Fitting an antibody to the small subunit of exodeoxyribonuclease 7

One glutamate stands out on the helical surface of this target, the small subunit of exodeoxyribonuclease 7 from Ruminococcus. Flanked by a methionine and a leucine, it holds its negative charge where the heavy and light chains of the starting antibody fragment meet. The structures and binding effects described here all come from a prediction model, so they are plausible guesses and have not been measured.

The target: MAFETHMKELRELTQKLEQGNLPLEEAVQLYHKGMELAVSCQEELQTAKLQISKQTVPAQEQEVHDGSEA

The starting antibody Fv: VH: DVHLQESGPGLVKPSQSLSLTCYVTGYSITSEYQDTWIRQFPGNKLEWMGYIFLFGLTSYNPSLKNRISITRDTSKNQFFLKLNSVTAEDTASYYCAAVDLFNVPLSSYWGQGTTLTVSS VL: QIVLTQSPAIMSASPGEKVTLTCSASSTDDYSKYYWYQQKPGSSPKLWIYSASNLASGVPARFSGSGSGTSYSLTISSLEAEDGASYFCHQRELGRHTFGGGTKLEIK

Computed backbone of the complex, before any changes:
Amino acid sequence: MAFETHMKELRELTQKLEQGNLPLEEAVQLYHKGMELAVSCQEELQTAKLQISKQTVPAQEQEVHDGSEA
Amino acid sequence: DVHLQESGPGLVKPSQSLSLTCYVTGYSITSEYQDTWIRQFPGNKLEWMGYIFLFGLTSYNPSLKNRISITRDTSKNQFFLKLNSVTAEDTASYYCAAVDLFNVPLSSYWGQGTTLTVSS
Amino acid sequence: QIVLTQSPAIMSASPGEKVTLTCSASSTDDYSKYYWYQQKPGSSPKLWIYSASNLASGVPARFSGSGSGTSYSLTISSLEAEDGASYFCHQRELGRHTFGGGTKLEIK
């Protein structure tokens, strides 16, 4: 839930940056927020990965995006 | 090897400004590290003060926003803390730190800390 | 302004005991992440637990973290003499950081 919402926000931030029409100060602030949001997404994903590895019943191992998707 | 070392005057009078320098080796302060100041009061409490980041972007603790300035000199690979209008309540050990955003969990490298006393 | 409350400020316990340290946040949101740091005298703090429940590298398995919302805890299942230290909780929210006042854990 929170991960999917934060990933959507990160994609939206990335799209704004890719448009390339922002004033420099605004682009730098958006980049900074994007980096902090990416850190949050990476930790959320790592937590989910650790929860899966704690299970004693074999689960289909899902491919885990390591935070390289932005 | 990442290494950070604090330097400052040790003693500052009330109402003046404190100024600290962090000397950095092992990475460039123009990189993606958040170059950070943290202080620890007598009685052990920690307070995050702020950082300077890419493009000179700063982020400050709101409780300090009107008094704090974090700057850098990229040619010397140093970053600085200035805190204005100090009182005895600003007496603390001051640490500089570097936060590596690309590691999970976040890697942080801390200096040894330097004690700064505000006393008349 | 966000405040993290850790009580008590000083706690004593004997080797082998189960110890639980607590942290209460004045507010939280969906972006908030919670961490614990261990600090020994004469040293800088070390990251101990991240994202509330994940042990940092090299942290003994007797440590665990839990919590949600505004209430978090660090538990030591069987105290060892080397665990005597100050423990700090920390909230990170999109570039904003708050530390708790810490709990000093003394071994008796």

Antibody residues carry H: for the heavy chain or L: for the light chain, and target residues have no prefix. Numbering runs sequentially along each chain shown.

The glutamate is Glu36. At the start it forms a salt bridge with L:Arg92 and hydrogen bonds with H:Gln34, H:Tyr51 and the backbone of L:Gly95. Heavy-chain binding loops, or CDRs, cover Tyr31, His32, Met35 and Val39, while the light chain reaches Glu43, Glu44 and Thr47. Each mutant is made from the best design so far and compared with it.

1. Does swapping H:Gln34 to Lys, H:Tyr51 to His, H:Phe102 to Met and L:Tyr50 to Val leave binding unchanged? No, predicted binding falls sharply. The original residues hydrogen-bond to Glu36 and His32 and rest against Met35 and Gln46. The mutant cannot be placed reliably, so its contacts are unknown. Lysine might seem a natural partner for Glu36, but that is not enough in this combination.

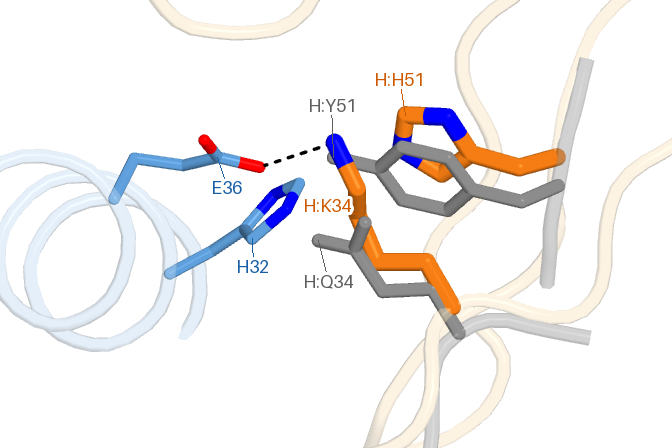
H:Tyr51 to His and H:Gln34 to Lys beside His32 and Glu36, with old side chains gray, new ones orange and target residues blue. The close-ups each come from a single predicted structure, whose polar contacts are dashed; the description keeps to bonds found in a majority of the models.

2. In which direction do H:Gln34 to Tyr, H:Phe55 to Ile, L:Ser51 to Leu and L:Leu94 to Thr push binding? Steeply downward, the model predicts, and no trustworthy arrangement emerges. Leucine lacks the hydroxyl that L:Ser51 offers Glu43, and threonine has less greasy surface than L:Leu94 lays against Glu36 and Leu37. Either could matter, but the swaps cannot be judged separately.

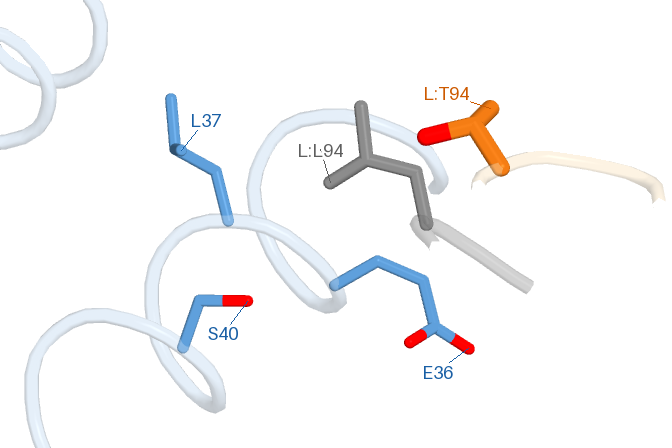
L:Leu94 to Thr near Glu36, Leu37 and Ser40, overlaid on the earlier pose.

3. Are H:Tyr51 to Leu, H:Leu57 to Asp, H:Phe102 to Trp and L:Tyr35 to Phe tolerated without loss of affinity? No, much of the predicted affinity is lost. The tyrosine hydroxyls that bond to His32, Glu36 and Glu43 disappear, and a charge replaces the leucine lying against Val28. These are plausible costs, though the new geometry is too uncertain to confirm them.

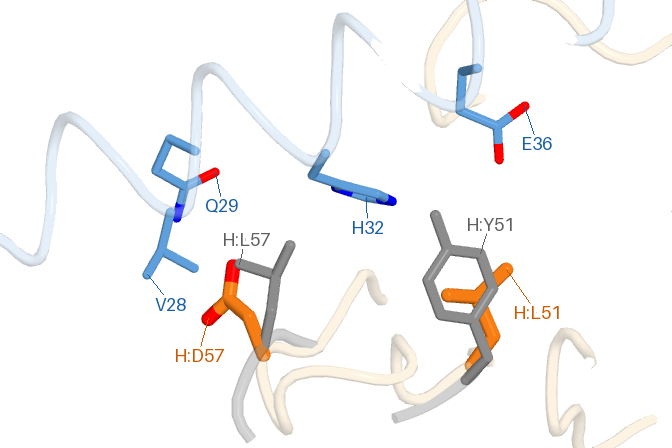
H:Leu57 to Asp and H:Tyr51 to Leu near Val28, His32 and Glu36, overlaid on the earlier pose.

4. What is the impact of H:Tyr51 to Phe, H:Leu101 to Ile, L:Tyr35 to Phe and L:Arg92 to Gly? Computed binding strength drops greatly, leaving no dependable structure. Both rings survive without their hydroxyls, the side chain against Val39 changes shape, and the salt bridge to Glu36 becomes impossible. Stripping polar partners from so acidic a surface is the likely problem.

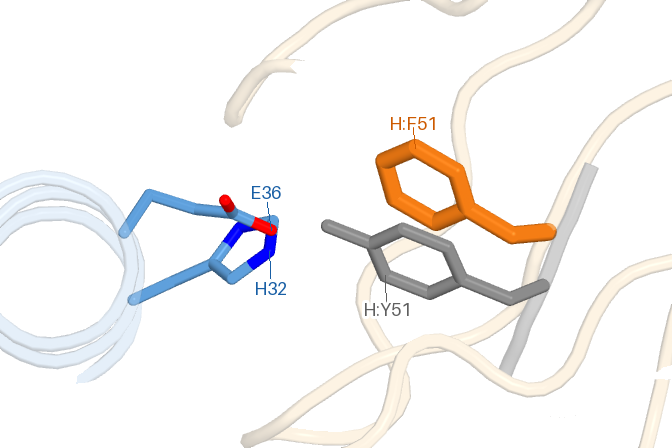
H:Tyr51 to Phe beside His32 and Glu36, overlaid on the earlier pose.

5. What happens to binding in the L:Lys33 to His mutant? It is predicted to go up. In CDR-L1, lysine forms a salt bridge with Glu44. Histidine gives that up but stays against Glu44 and adds packing and a hydrogen bond to Ser40, while L:Asp30 gains a backbone hydrogen bond with His6. A compact polar ring may fit here better than a flexible charge. This becomes the best design so far.

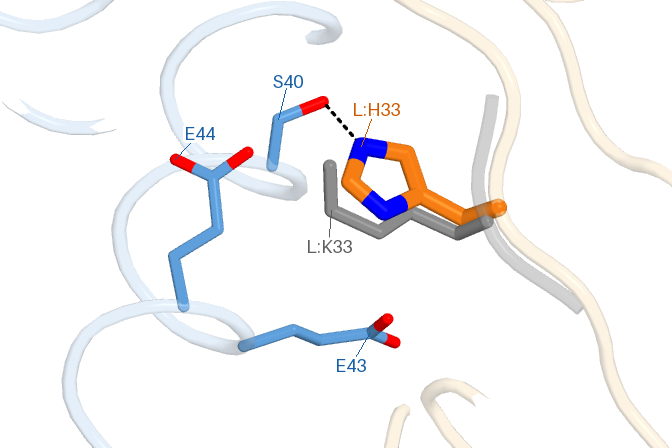
L:Lys33 to His among Ser40, Glu43 and Glu44.

6. Is binding better after H:Phe53 to Gln, or not? Not better; the prediction is about the same. The CDR-H2 phenylalanine lies against His32 and Met35, whereas glutamine only grazes them and Tyr31. H:Tyr51 also stops packing against His32. The contacts do not explain why this costs so little, but the ring appears dispensable. The swap is not kept.

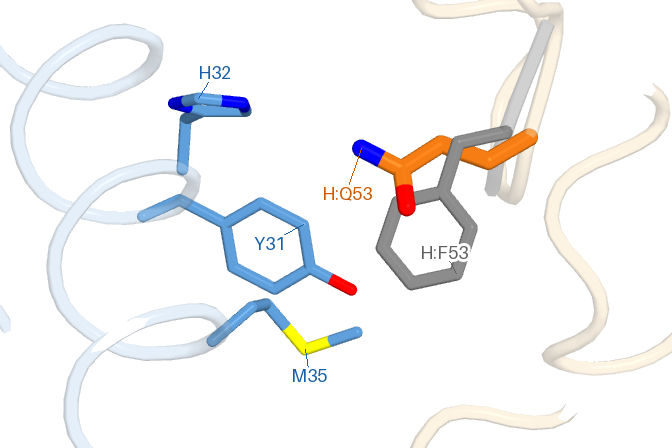
H:Phe53 to Gln near Tyr31, His32 and Met35, with the old binder overlaid on the new pose.

7. Does swapping H:Tyr51 to Leu, H:Asn103 to Tyr, L:Tyr35 to Phe and L:Ser51 to Asn leave binding unchanged? No, modelled binding falls a long way, with no clear placement on the target. H:Asn103 only brushes Gln42, but the other original residues hydrogen-bond to His32, Glu36 or Glu43. Losing H:Tyr51 and L:Tyr35 together again accompanies a large drop, which suggests their bonds matter.

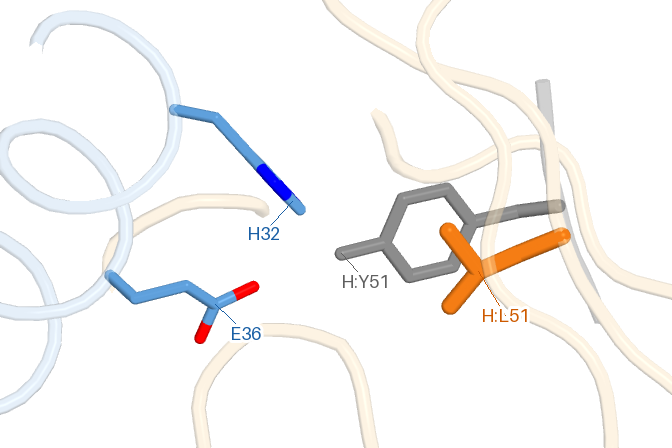
H:Tyr51 to Leu beside His32 and Glu36, overlaid on the earlier pose.

8. In which direction do H:Tyr51 to Thr, H:Phe53 to Val, H:Leu57 to Ser and H:Val104 to Ser push binding? Downward, by prediction. H:Thr51 no longer reaches His32 or Glu36, H:Val53 and H:Ser57 merely skim the helix, and H:Leu106 leaves Val39. H:Ser104 trades packing for a hydrogen bond to Gln46, apparently too little to repay the lost coverage.

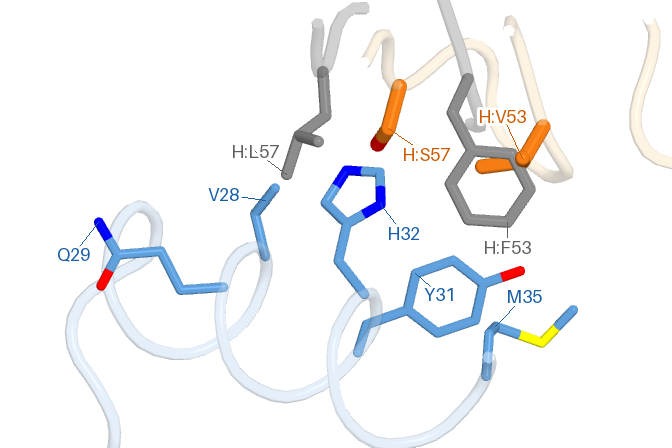
H:Leu57 to Ser and H:Phe53 to Val facing Val28, Tyr31, His32 and Met35.

9. Are H:Gln34 to Tyr, H:Phe55 to Ala, H:Leu106 to Phe and H:Ser108 to Thr tolerated without loss of affinity? Yes, and predicted affinity even improves. In CDR-H1, H:Tyr34 preserves the hydrogen bond to Glu36 and adds packing against Glu36 and Val39. In CDR-H3, H:Phe106 meets Glu43 where leucine met Val39. H:Ala55 gives up Val28 and Tyr31, H:Phe53 loosens its hold, and H:Thr108 makes no lasting contact. The new rings may drive the gain, although H:Tyr34 also appears in mutant 2, so context matters. All these swaps carry forward.

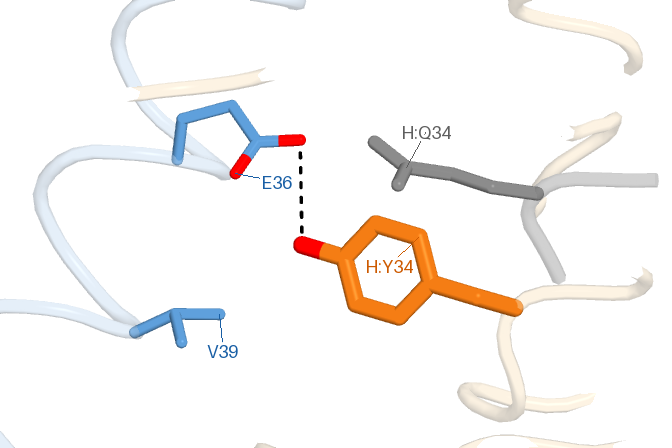
H:Gln34 to Tyr beside Glu36 and Val39.

10. What is the impact of H:Leu54 to Trp? Expected binding strength decreases. This CDR-H2 leucine rests on Met35, while tryptophan instead packs against Tyr31 and hydrogen-bonds to it. Elsewhere, H:Tyr34 leaves Val39, L:His33 loses a hydrogen bond to Glu44, and L:Ser51 loses its backbone bond with Glu43. The bulky ring may win its local contacts by shifting the rest of the antibody.

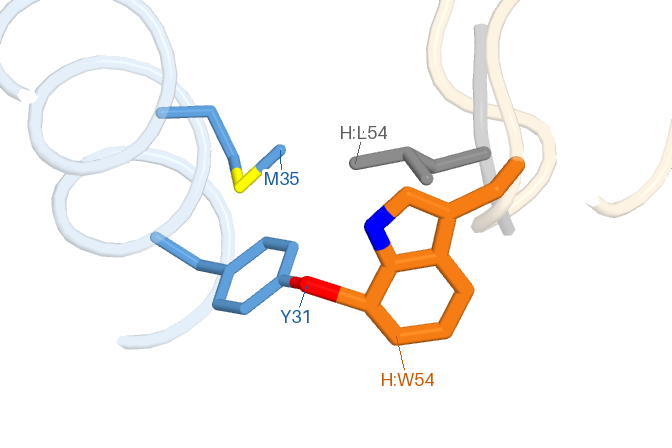
H:Leu54 to Trp beside Tyr31 and Met35.

11. What happens to binding with H:Tyr34 to Val, H:Leu57 to Phe, H:Phe102 to Asp and L:Tyr50 to Ser? It is predicted to plunge, and the complex is too uncertain to read. Valine cannot reproduce the hydrogen bond to Glu36, and serine offers Gln46 little surface. Aspartate also puts a charge where phenylalanine covers Met35 and Val39, probably a poor match for that oily patch.

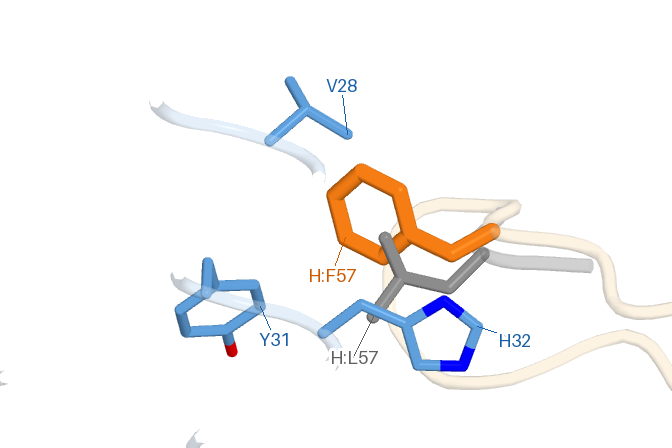
H:Leu57 to Phe near Val28, Tyr31 and His32, overlaid on the earlier pose.

12. Is binding better after H:Thr58 to Ile, L:Tyr50 to Gly, L:Ser51 to His and L:Asn54 to Thr, or not? No, it is computed to be worse. Glycine abandons the framework contact with Gln46. In CDR-L2, histidine packs more widely but lacks serine's side-chain bonds to Glu43 and Thr47, and L:Thr54 hardly reaches Thr47 or Leu50. H:Ile58, like threonine, only brushes His32, so the light-chain losses seem the likelier cause.

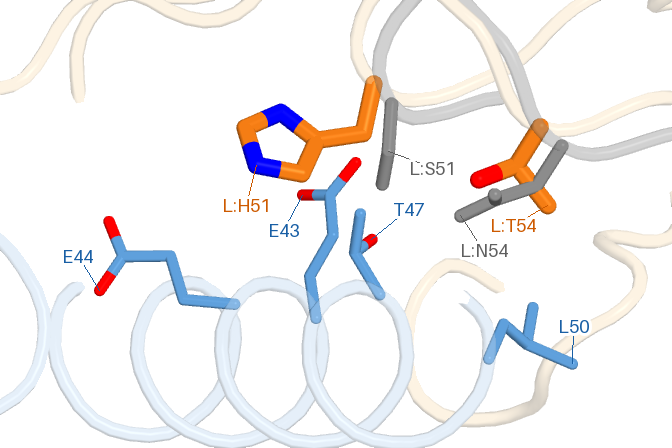
L:Ser51 to His and L:Asn54 to Thr near Glu43, Glu44, Thr47 and Leu50.

13. Does swapping H:Tyr51 to His, H:Leu57 to Tyr, H:Phe102 to Asn and L:Leu94 to Lys leave binding unchanged? No, predicted binding goes down. Histidine misses tyrosine's hydrogen bonds to His32 and Glu36, and H:Tyr57 sits on Val28 instead of Tyr31 and His32. H:Asn102 disengages, while L:Lys94 gives up leucine's packing without forming a salt bridge to Glu36. Both polar and hydrophobic fit seem to suffer.

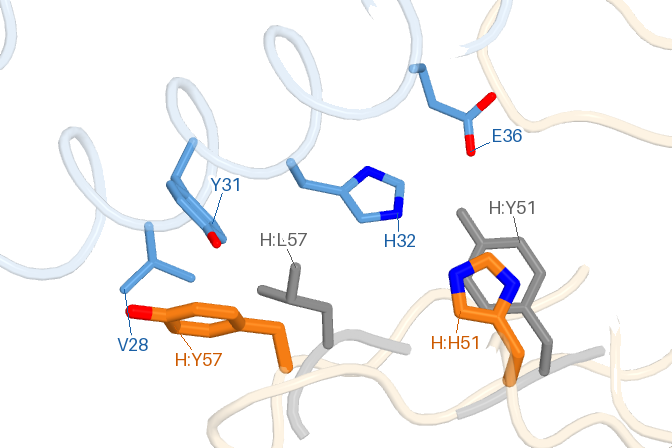
H:Leu57 to Tyr and H:Tyr51 to His near Val28, Tyr31, His32 and Glu36.

14. In which direction does L:Leu94 to Phe push binding? Downward, in the model. The CDR-L3 ring retains leucine's contacts with Glu36 and Leu37 and also reaches the target's Lys33. However, H:Tyr51 loses its hydrogen bond to Glu36, H:Tyr34 leaves Val39, and H:Leu57 leaves His32. Extra bulk here may disturb the heavy chain's seating around the glutamate.

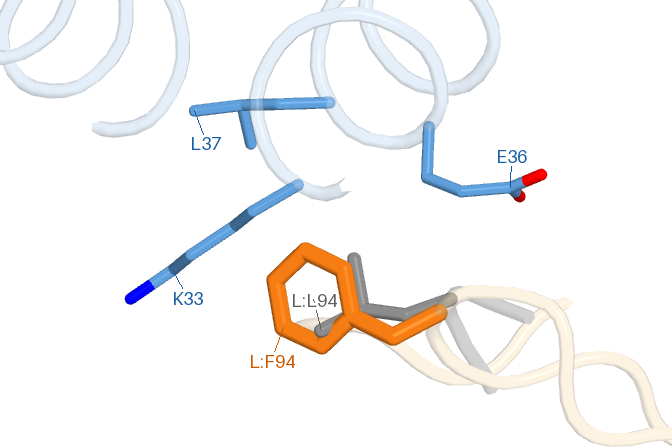
L:Leu94 to Phe beside the target's Lys33, Glu36 and Leu37.

15. Is H:Phe102 to Ile tolerated without loss of affinity? No, predicted affinity is lost. Isoleucine keeps this CDR-H3 position's backbone hydrogen bond with Gln42 but no longer covers Met35 and Val39. New packing by H:Phe53 and H:Leu54 comes alongside lost light-chain bonds to Glu43 and Glu44. Being hydrophobic is apparently not enough, and the ring's reach may matter.

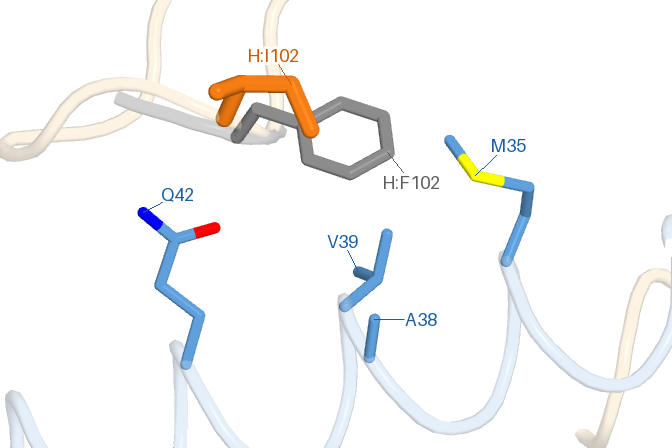
H:Phe102 to Ile near Met35, Ala38, Val39 and Gln42.

16. What is the impact of H:Phe102 to Trp, L:His33 to Lys, L:Tyr50 to Thr and L:Gly95 to Lys? Modelled binding strength decreases. Tryptophan holds Met35 and Val39 and adds Ala38, and L:Lys95 reaches His32. L:Lys33 restores the Glu44 salt bridge, but Ser40 loses its bonds to that position and to L:Arg92, and L:Thr50 lets go of Gln46. Undoing the swap from mutant 5 plausibly contributes, while tryptophan's own effect is unresolved.

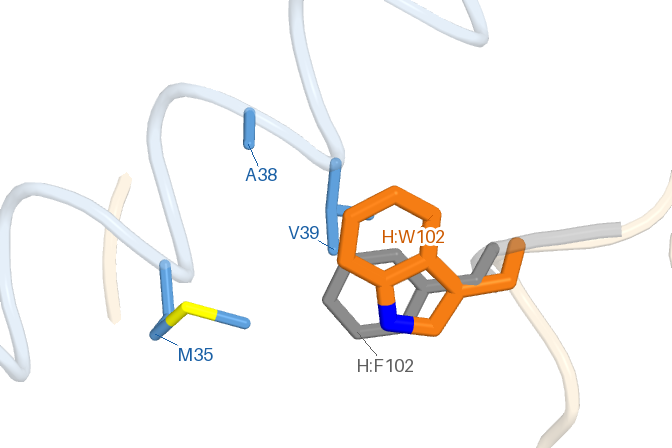
H:Phe102 to Trp beside Met35, Ala38 and Val39.

17. What happens to binding with H:Phe53 to Met, H:Thr58 to Tyr, L:Glu93 to Asp and L:Gly95 to Ala? It is expected to rise. Flexible methionine settles against Met35, which the phenylalanine by now only grazes, and alanine adds packing against Glu36, though H:Tyr51 loses its packing with His32. H:Tyr58 and L:Asp93 make little or no contact, like their predecessors. Filling small gaps may explain the gain, but no swap is tested alone. This becomes the best design so far.

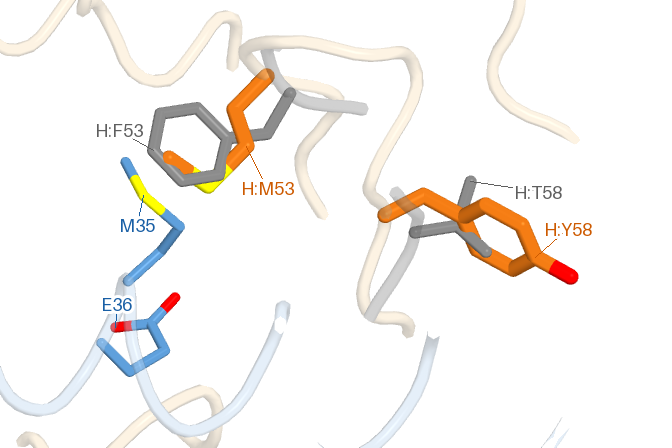
H:Phe53 to Met and H:Thr58 to Tyr, shown with Met35 and Glu36.

18. Is binding better after L:Arg92 to Phe, or not? No, it is predicted to be far worse, with no convincing bound arrangement. This CDR-L3 arginine forms the salt bridge to Glu36, hydrogen-bonds to that residue's backbone and to Ser40, and leans on Val39. Phenylalanine supplies bulk without charge or hydrogen-bond donors. As the only swap, it points strongly to the arginine as an anchor.

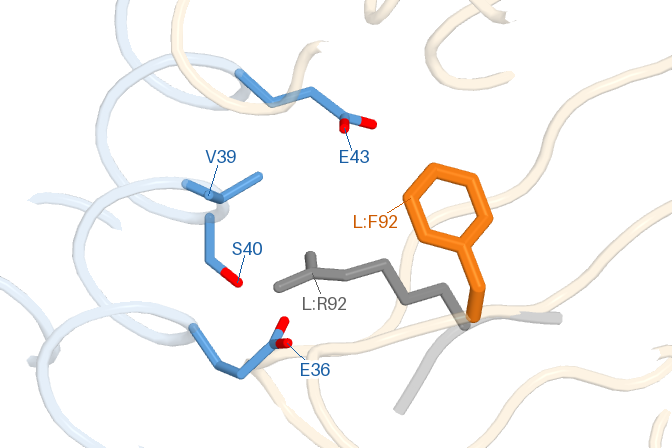
L:Arg92 to Phe near Glu36, Val39, Ser40 and Glu43, overlaid on the earlier pose.

The best design overall is mutant 17, which also carries the swaps from mutants 5 and 9. It is predicted to bind far better than the start, with moderate confidence in the modelled interface.

Its sequence: VH: DVHLQESGPGLVKPSQSLSLTCYVTGYSITSEYYDTWIRQFPGNKLEWMGYIMLAGLYSYNPSLKNRISITRDTSKNQFFLKLNSVTAEDTASYYCAAVDLFNVPFSTYWGQGTTLTVSS VL: QIVLTQSPAIMSASPGEKVTLTCSASSTDDYSHYYWYQQKPGSSPKLWIYSASNLASGVPARFSGSGSGTSYSLTISSLEAEDGASYFCHQRDLARHTFGGGTKLEIK

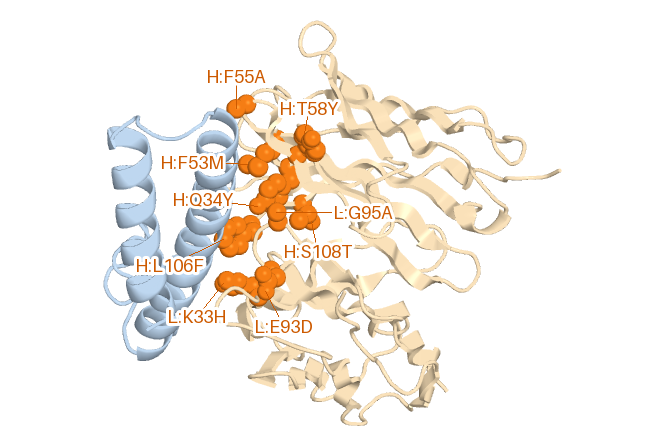
The whole final complex, with the target pale blue, the binder pale orange and side chains that differ from the start as orange spheres.

So what does this target want? The predictions favor a close-fitting polar pocket around Glu36. L:Arg92 supplies the charge, H:Tyr34 and H:Tyr51 supply hydrogen bonds, and modest hydrophobic side chains at L:Leu94 and L:Ala95 line the edge. Further along the helix, they favor histidine over lysine at L:33, facing Ser40 and Glu44. The better designs also retain L:Tyr35, L:Ser51 and L:Asn54 as hydrogen-bond partners for Glu43 and Thr47, and L:Tyr50 against Gln46, though that evidence comes from combined swaps.

Over Tyr31, Met35 and Val39, the favored cover is hydrophobic, with H:Met53, H:Leu57 and H:Leu101, although H:53 also tolerates glutamine. Phenylalanine is preferred to isoleucine at H:102, even though its steady contact in the final model is a backbone bond with Gln42.

The predictions argue against removing the glutamates' polar partners, shrinking several contact residues together, or placing charge on the oily patch. They also disfavor tryptophan at H:54 and phenylalanine at L:94, where a larger ring gains contacts locally while hydrogen bonds break elsewhere.